# Designing a minibinder for a Pseudomonas Arm DNA-binding domain

How can a small protein cover a surface that is both charged and greasy? On the Arm DNA-binding domain-containing protein from Pseudomonas, the site lies mostly on β-strands, where lysines and arginines sit beside aromatic and aliphatic side chains. A binder has to bury nonpolar surface without stranding polar groups away from water.

Target sequence: MANITDKAMKAKPGQTHKWMSEVAIWGHGSLLARITPSGDRLFYFQYTNETGKRYALPIGTYGAGDDSATMTLSDARQRAMELASLHKTGIKNIREHLESKETARIAARNAELARLDAERATAETS

Starting binder, 65 residues: QKTVEIEAESKEFALMILLMDVKRGEITEIDVLIITVNGKEEKLPIDLEEFKKKYGKQNYVFEKQ

This is the structural model for those sequences.
């Protein structure tokens, strides 16, 4: 059974941080949540990399999920399951893997923008 | 002899990750905790029984394996 609930995530902030967790895939990571004293409600993916070092990767902020700024508990579970599944396939360096994917995405977008600019320039001169 | 490495946003966060892993049974022995915060390492000797006594009374929600 999942240990994190919407009721728990909506709890009034206290003087100290409130922590919650639930396993995504046994041995491959957990969803972790934190309510700060200031009222931020944050999600992380907790995992162990290939050298045995433990990480808590920020994955989002709890909310209604109706924009890109927040994620529901269901969104957070889905994201944690995705990352745990990736870990299970052998990609243990999750943070570095995601950073590499983002670098590749930016490079691909920049190449596409350059292609479109070249097409516009060619159309203007022909 | 047993070293655990944790990277987190703060020292307090790293200690809480250790507590959660101890309560889950994922860590049963530790002598030294190495914490990395923003690329800066700190090495802390840990007596596991003293750690459990100091932090085990906090109201945190944990999932046992």
């Amino acid at each position: 059974m999942a240990n994190i609930t919407d009721k728990a995530m909506k709890a009034k902030p206290g003087q100290t941080h409130k922590w919650m967790s639930e396993v995504a895939i046994w041995g491959h990571g957990s969803l972790l949540a934190r309510i700060t004293p200031s009222g931020d409600r944050l999600f992380y993916f907790q995992y162990t990399n290939e050298t045995g070092k433990r990480y808590a990767l920020p994955i989002g902020t709890y909310g209604a999920g109706d924009d890109s700024a927040t994620m529901t508990l269901s969104d957070a579970r889905q994201r944690a399951m995705e990352l745990a599944s990736l870990h299970k396939t052998g990609i243990k360096n999750i943070r570095e893997h995601l950073e590499s994917k983002e670098t590749a995405r930016i490079a691909a977008r920049n190449a596409e923008l350059a292609r479109l600019d070249a097409e516009r320039a060619t159309a203007e001169t022909s | 002899q047993k070293t655990v490495e944790i990277e987190a946003e703060s020292k307090e966060f790293a200690l809480m990750i250790l507590l959660m892993d101890v309560k889950r049974g994922e860590i049963t022995e530790i002598d030294v905790l190495i914490i990395t915060v923003n690329g800066k390492e700190e090495k802390l000797p840990i007596d596991l029984e003293e750690f459990k006594k100091k932090y085990g009374k906090q109201n945190y929600v944990f999932e046992k394996q």

All structures and outcomes here were computed, and no experiment supports them. Each step mutated the best design so far, called the reference, and was compared with it.

## The first strand and the C-terminal loop

Step 1 introduced E7Q, and predicted affinity fell. The binder's Glu7, in strand 1, had formed salt bridges with the target's Lys53 and Arg95, packed against Tyr55 and paired its backbone with Arg54. The variant could not be placed reliably. Glutamine has nearly the same shape but no charge, which suggests that the charge mattered. Glu7 stayed.

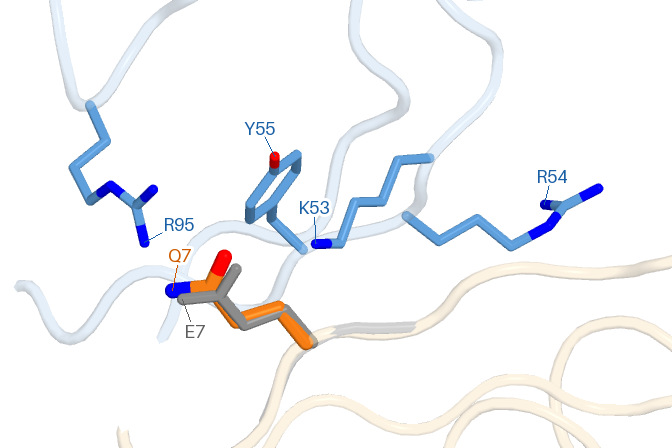
E7Q, laid onto the earlier pose near target Lys53, Arg54, Tyr55 and Arg95, with the old side chain gray, the new one orange and target residues blue. Each close-up shows one of several predicted models, with close polar atoms joined by dashes; the text counts only contacts that most of the models share.

Step 2, V61E, had a positive predicted effect and became the reference. In the binder's C-terminal loop, Val61 had touched the target's Met20 and made a backbone hydrogen bond to Trp19. Glu61 kept that bond, added another to Ser21 and formed a salt bridge with Lys18. These gains apparently outweighed a hydrogen bond lost between binder Thr36 and target Lys53.

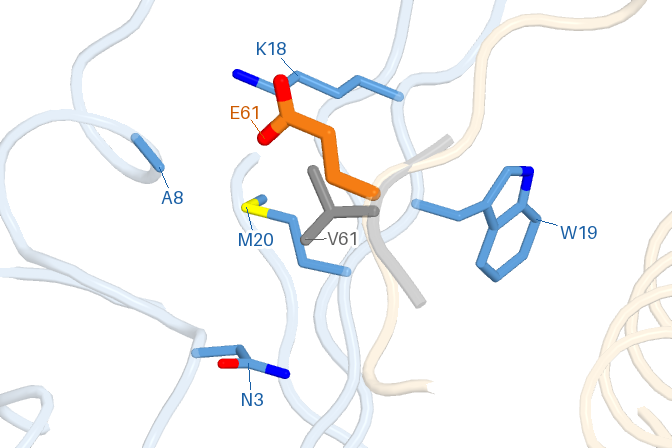
V61E beside target Lys18, Trp19 and Met20.

Step 3 tried E5V+F13L, which was far less likely to bind, by the model, and was discarded. The binder's Glu5 had lain against the target's Lys53 and paired with the Arg54 backbone, while Phe13, in helix 1, had covered target Trp19, Leu32, Tyr44 and Ala56. No dependable pose emerged, and neither mutation could be blamed separately.

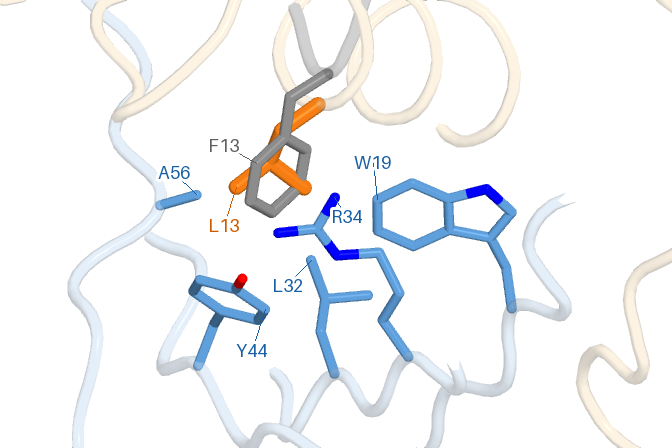
F13L among target Trp19, Leu32, Tyr44 and Ala56.

In step 4, E63V left predicted affinity essentially unchanged. The binder's Glu63, a loop residue, had touched the target's Asn3 and hydrogen-bonded to the Val23 backbone. Valine gave up that bond and rested against Asn3 and Glu22, seemingly an even trade. The reference stood.

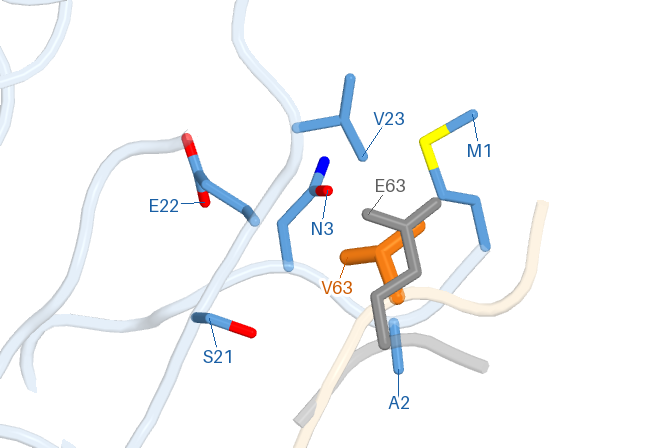
E63V near target Asn3, Glu22 and Val23.

Step 5 combined I6V+E63V, proved superior by the score and was carried forward. The binder's Val6 lay against the target's Arg54, as isoleucine had, and Val63 touched Asn3. Binder Val4, Ile17 and Asp21 also gained packing against Arg54. Since E63V alone had been neutral, I6V probably contributed, perhaps by letting its neighbours settle closer, although it was never tested alone.

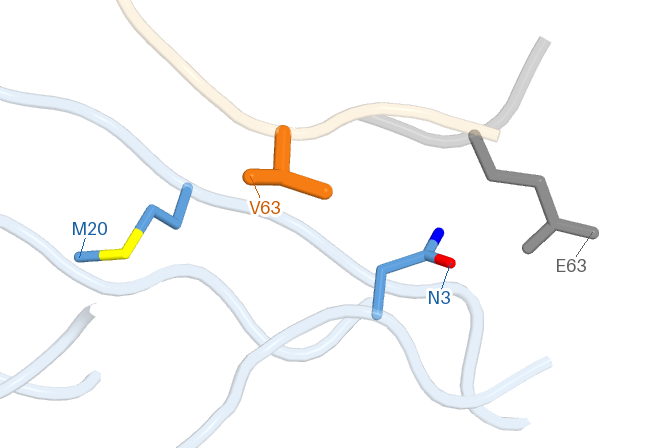
E63V near target Asn3 and Met20, with the old binder laid onto the new pose.

## Helix 1 and its flanking loops

Step 6, M16F+R24Y+I27L, was predicted to diminish binding sharply and was dropped. The binder's Met16 had packed against target Trp19, Arg24 had hydrogen-bonded to Gln46, and Ile27, in a loop, had leaned on Arg54. The variant had no trustworthy pose. Rigid rings may have fitted poorly where flexible chains had been, but the mutations were not separated.

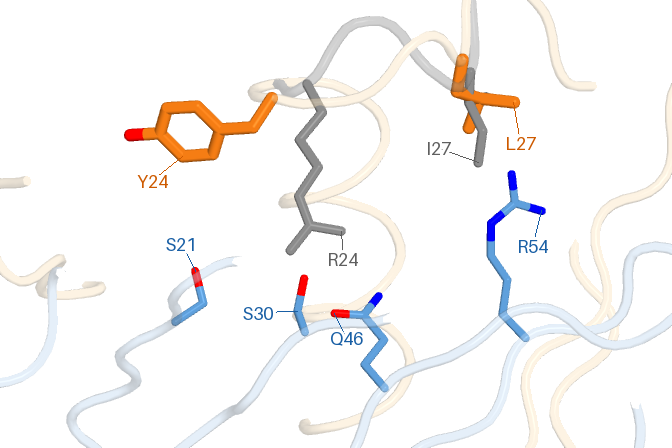
R24Y and I27L near target Ser21, Ser30, Gln46 and Arg54.

With R24K alone in step 7, predicted affinity rose, giving a new reference. The binder's Lys24 kept arginine's hydrogen bond to the target's Gln46 and added one to Ser30, while binder Asp21 stopped packing against Arg54. Lysine's compact amino group may have suited this polar spot better than the broad guanidinium.

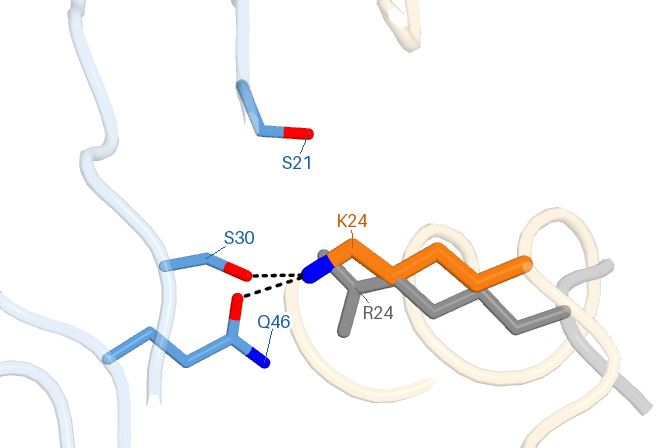
R24K beside target Ser21, Ser30 and Gln46.

Step 8 brought E5Y+F13V+E29S, which was more likely to bind, by the model, and all three were kept. The binder's Tyr5 preserved the contacts with target Lys53 and Arg54. Val13 still touched Trp19 and Tyr44 but no longer reached Ala56, and loop position 29 had no lasting target contact before or after.

Elsewhere, binder Glu7 gained a backbone hydrogen bond to target Ala56, and Glu12 packed against and hydrogen-bonded to His17. The binder's Val4 lost its packing on Arg54, and Lys24 its bond to Ser30. A smaller residue 13 may have let the binder reseat, but no single mutation could be credited.

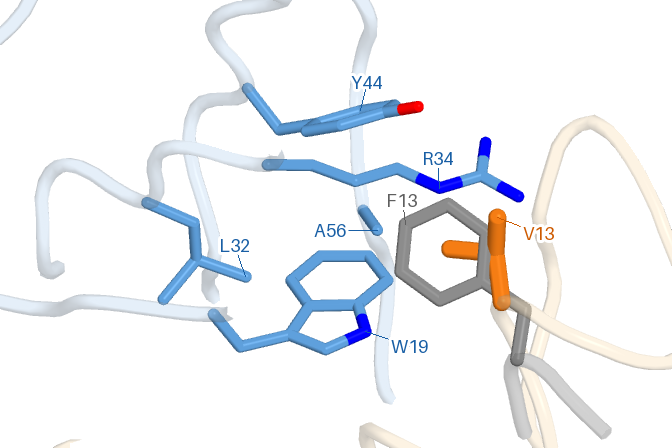
F13V among target Trp19, Leu32, Tyr44 and Ala56.

Step 9 made V13I, with a strongly negative predicted effect, so valine remained. The binder's Ile13 kept the contacts with target Trp19 and Tyr44 and also touched Arg34. Meanwhile, binder Glu9 lost its salt bridge to Arg34 and its hydrogen bond to Tyr44, and Asn59 lost its bond to target Thr16. Isoleucine may have intruded on Glu9's partners. The larger phenylalanine had coexisted with Glu9's bonds earlier, so shape and context probably mattered more than size.

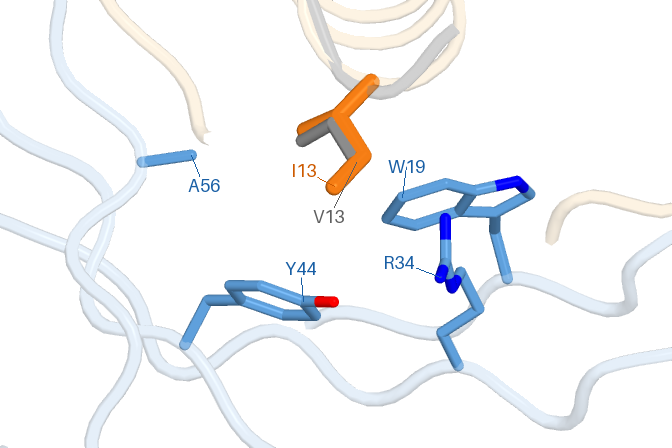
V13I beside target Trp19, Arg34 and Tyr44.

The charge reversal E9R, in step 10, was far inferior by the score and was set aside. Glu9, in the binder loop before helix 1, had engaged the target's Arg34 and Tyr44. Arginine touched only Pro58, plausibly repelled by Arg34. Binder Thr36 regained its bond to target Lys53, but the binder's Asn59 and Glu61 lost contacts with target Thr16 and Met20, respectively.

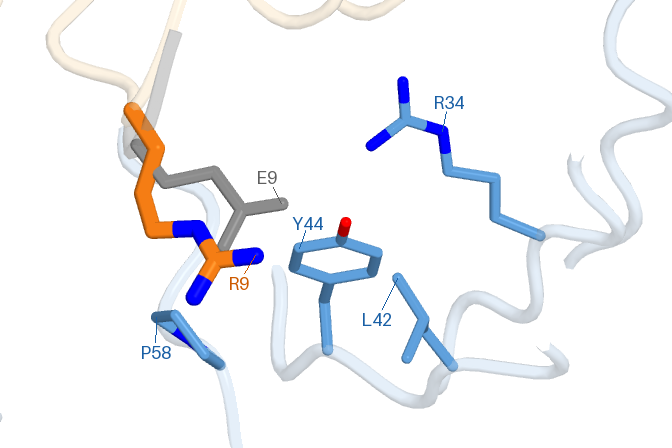
E9R near target Arg34, Tyr44 and Pro58.

## Around the target's Arg54

Step 11 tested V4D, and predicted affinity fell, leaving the reference in place. The binder's Val4, in strand 1, had only grazed the target's Arg54, whereas aspartate formed a salt bridge with it. The same Asn59 and Glu61 contacts disappeared as in step 10. The new bridge does not explain the decline, though aspartate's poor fit to β-strands might.

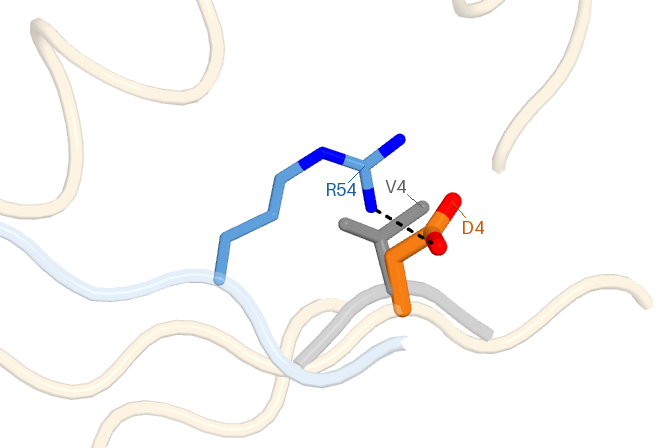
V4D beside target Arg54.

D21S, in step 12, was predicted to diminish binding and was not retained. From helix 1, the binder's Asp21 had hydrogen-bonded to target Gln46 and formed a salt bridge with Arg54. Serine managed only a hydrogen bond to Arg54, probably being too short and lacking the charge to serve both. The Asn59 and Glu61 contacts vanished again; losses shared by such different mutations say little about any one of them.

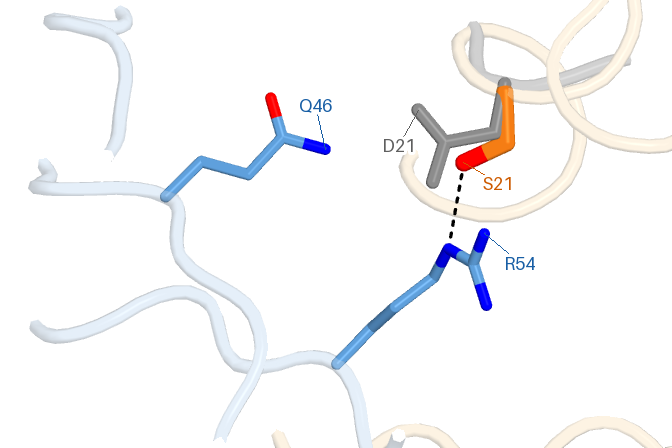
D21S beside target Gln46 and Arg54.

For I27A in step 13, predicted affinity dropped steeply, and isoleucine stayed. Alanine lost the packing that the binder's Ile27 had made against target Arg54. Binder Asp21 also lost its hydrogen bond to Gln46, and Asn59 its bond to Thr16. Arginine has a nonpolar stem, and Ile27 may have helped hold it and the nearby polar network in place.

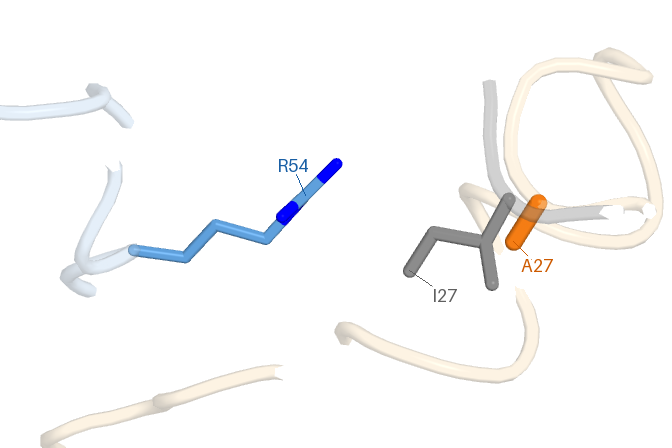
I27A beside target Arg54.

Step 14, D21F, was far less likely to bind, by the model, and was rejected. The binder's Phe21 packed against target Gln46 and Arg54 but supplied neither of aspartate's polar bonds. Binder Gln65 gained contact with target Val23, while Glu61 lost Met20. Together with D21S, this suggested that position 21 needed its carboxylate.

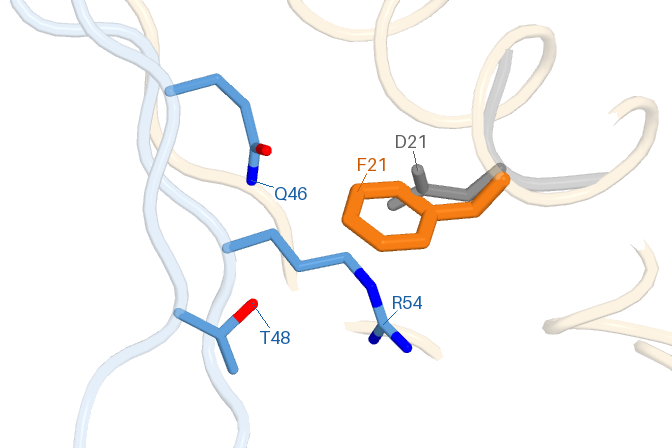
D21F near target Gln46, Thr48 and Arg54.

## Across strand 1 and helix 1

Step 15 applied E7M+V13Y+I17T, whose predicted effect was strongly negative, and the reference was unchanged. The mutations removed the binder's charge facing target Lys53 and Arg95, enlarged the residue facing Trp19 and Tyr44, and shortened Ile17, which had packed against Gln46, Arg54 and Ala56. No convincing pose was found. Losing Glu7's charge had been costly in step 1, but the other mutations could also have contributed.

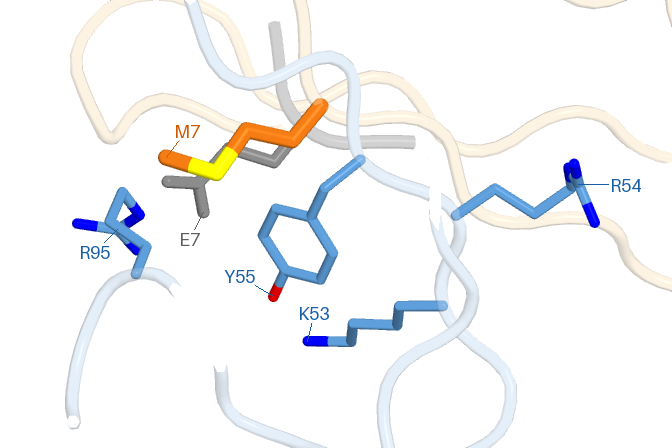
E7M near target Lys53, Arg54, Tyr55 and Arg95.

In step 16, V6I+E12P+M20A was much inferior by the score and was not adopted. The binder's Ile6 still touched target Arg54. Pro12 merely brushed Trp19, giving up glutamate's contacts with His17 and its salt bridge to Arg34, and Ala20 no longer reached Leu32 as methionine had. The Asn59 and Glu61 contacts were lost once more. Missing interactions and proline's tendency to disturb helices were plausible causes, but none was isolated.

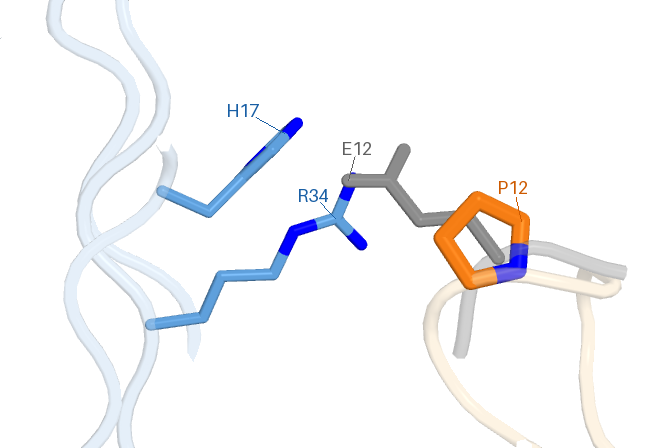
E12P near target His17 and Arg34.

## What this target wants from a binder

The best design came from step 8 and carried E5Y+I6V+F13V+R24K+E29S+V61E+E63V. It was far superior to the start by the score, with a confidently predicted interface.

Final binder: QKTVYVEAESKEVALMILLMDVKKGEITSIDVLIITVNGKEEKLPIDLEEFKKKYGKQNYEFVKQ

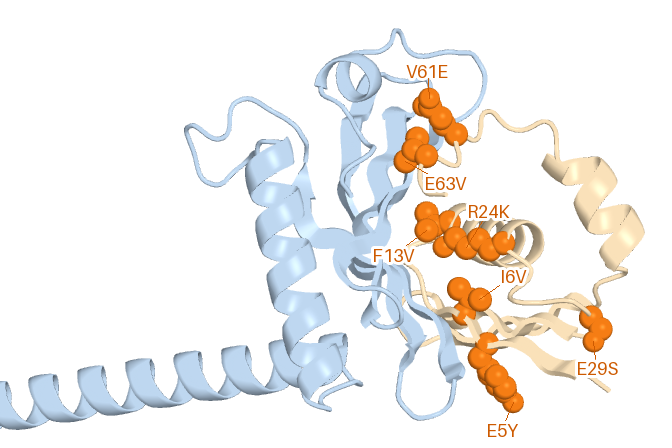
The final complex, with the target pale blue, the binder pale orange and side chains that differ from the start as orange spheres.

The predictions favored a binder strand that paired with the target's Arg54 and Ala56 backbone through positions 5 and 7, and a loop that paired with Trp19 through positions 59 and 61. They favored acids at specific binder positions: Glu7 facing target Lys53 and Arg95, Glu9 facing Arg34 and Tyr44, and Asp21 facing Gln46 and Arg54. Glu12, facing His17 and Arg34, fitted this pattern but was never changed alone. Glu61 and Lys24 were each preferred to the original residue, although their new polar bonds were not steady in the final model.

Nonpolar binder side chains completed the modelled interface: Val6, Ile17 and Ile27 around target Arg54, Val13 and Met16 against Trp19, and Met20 against Leu32. The predictions argued against removing or reversing the charges at binder positions 7, 9 and 21, shortening Ile27 to alanine, or replacing Val13 with isoleucine. Nor did they reward every added acid, since Asp4 gained a salt bridge and still lowered predicted affinity.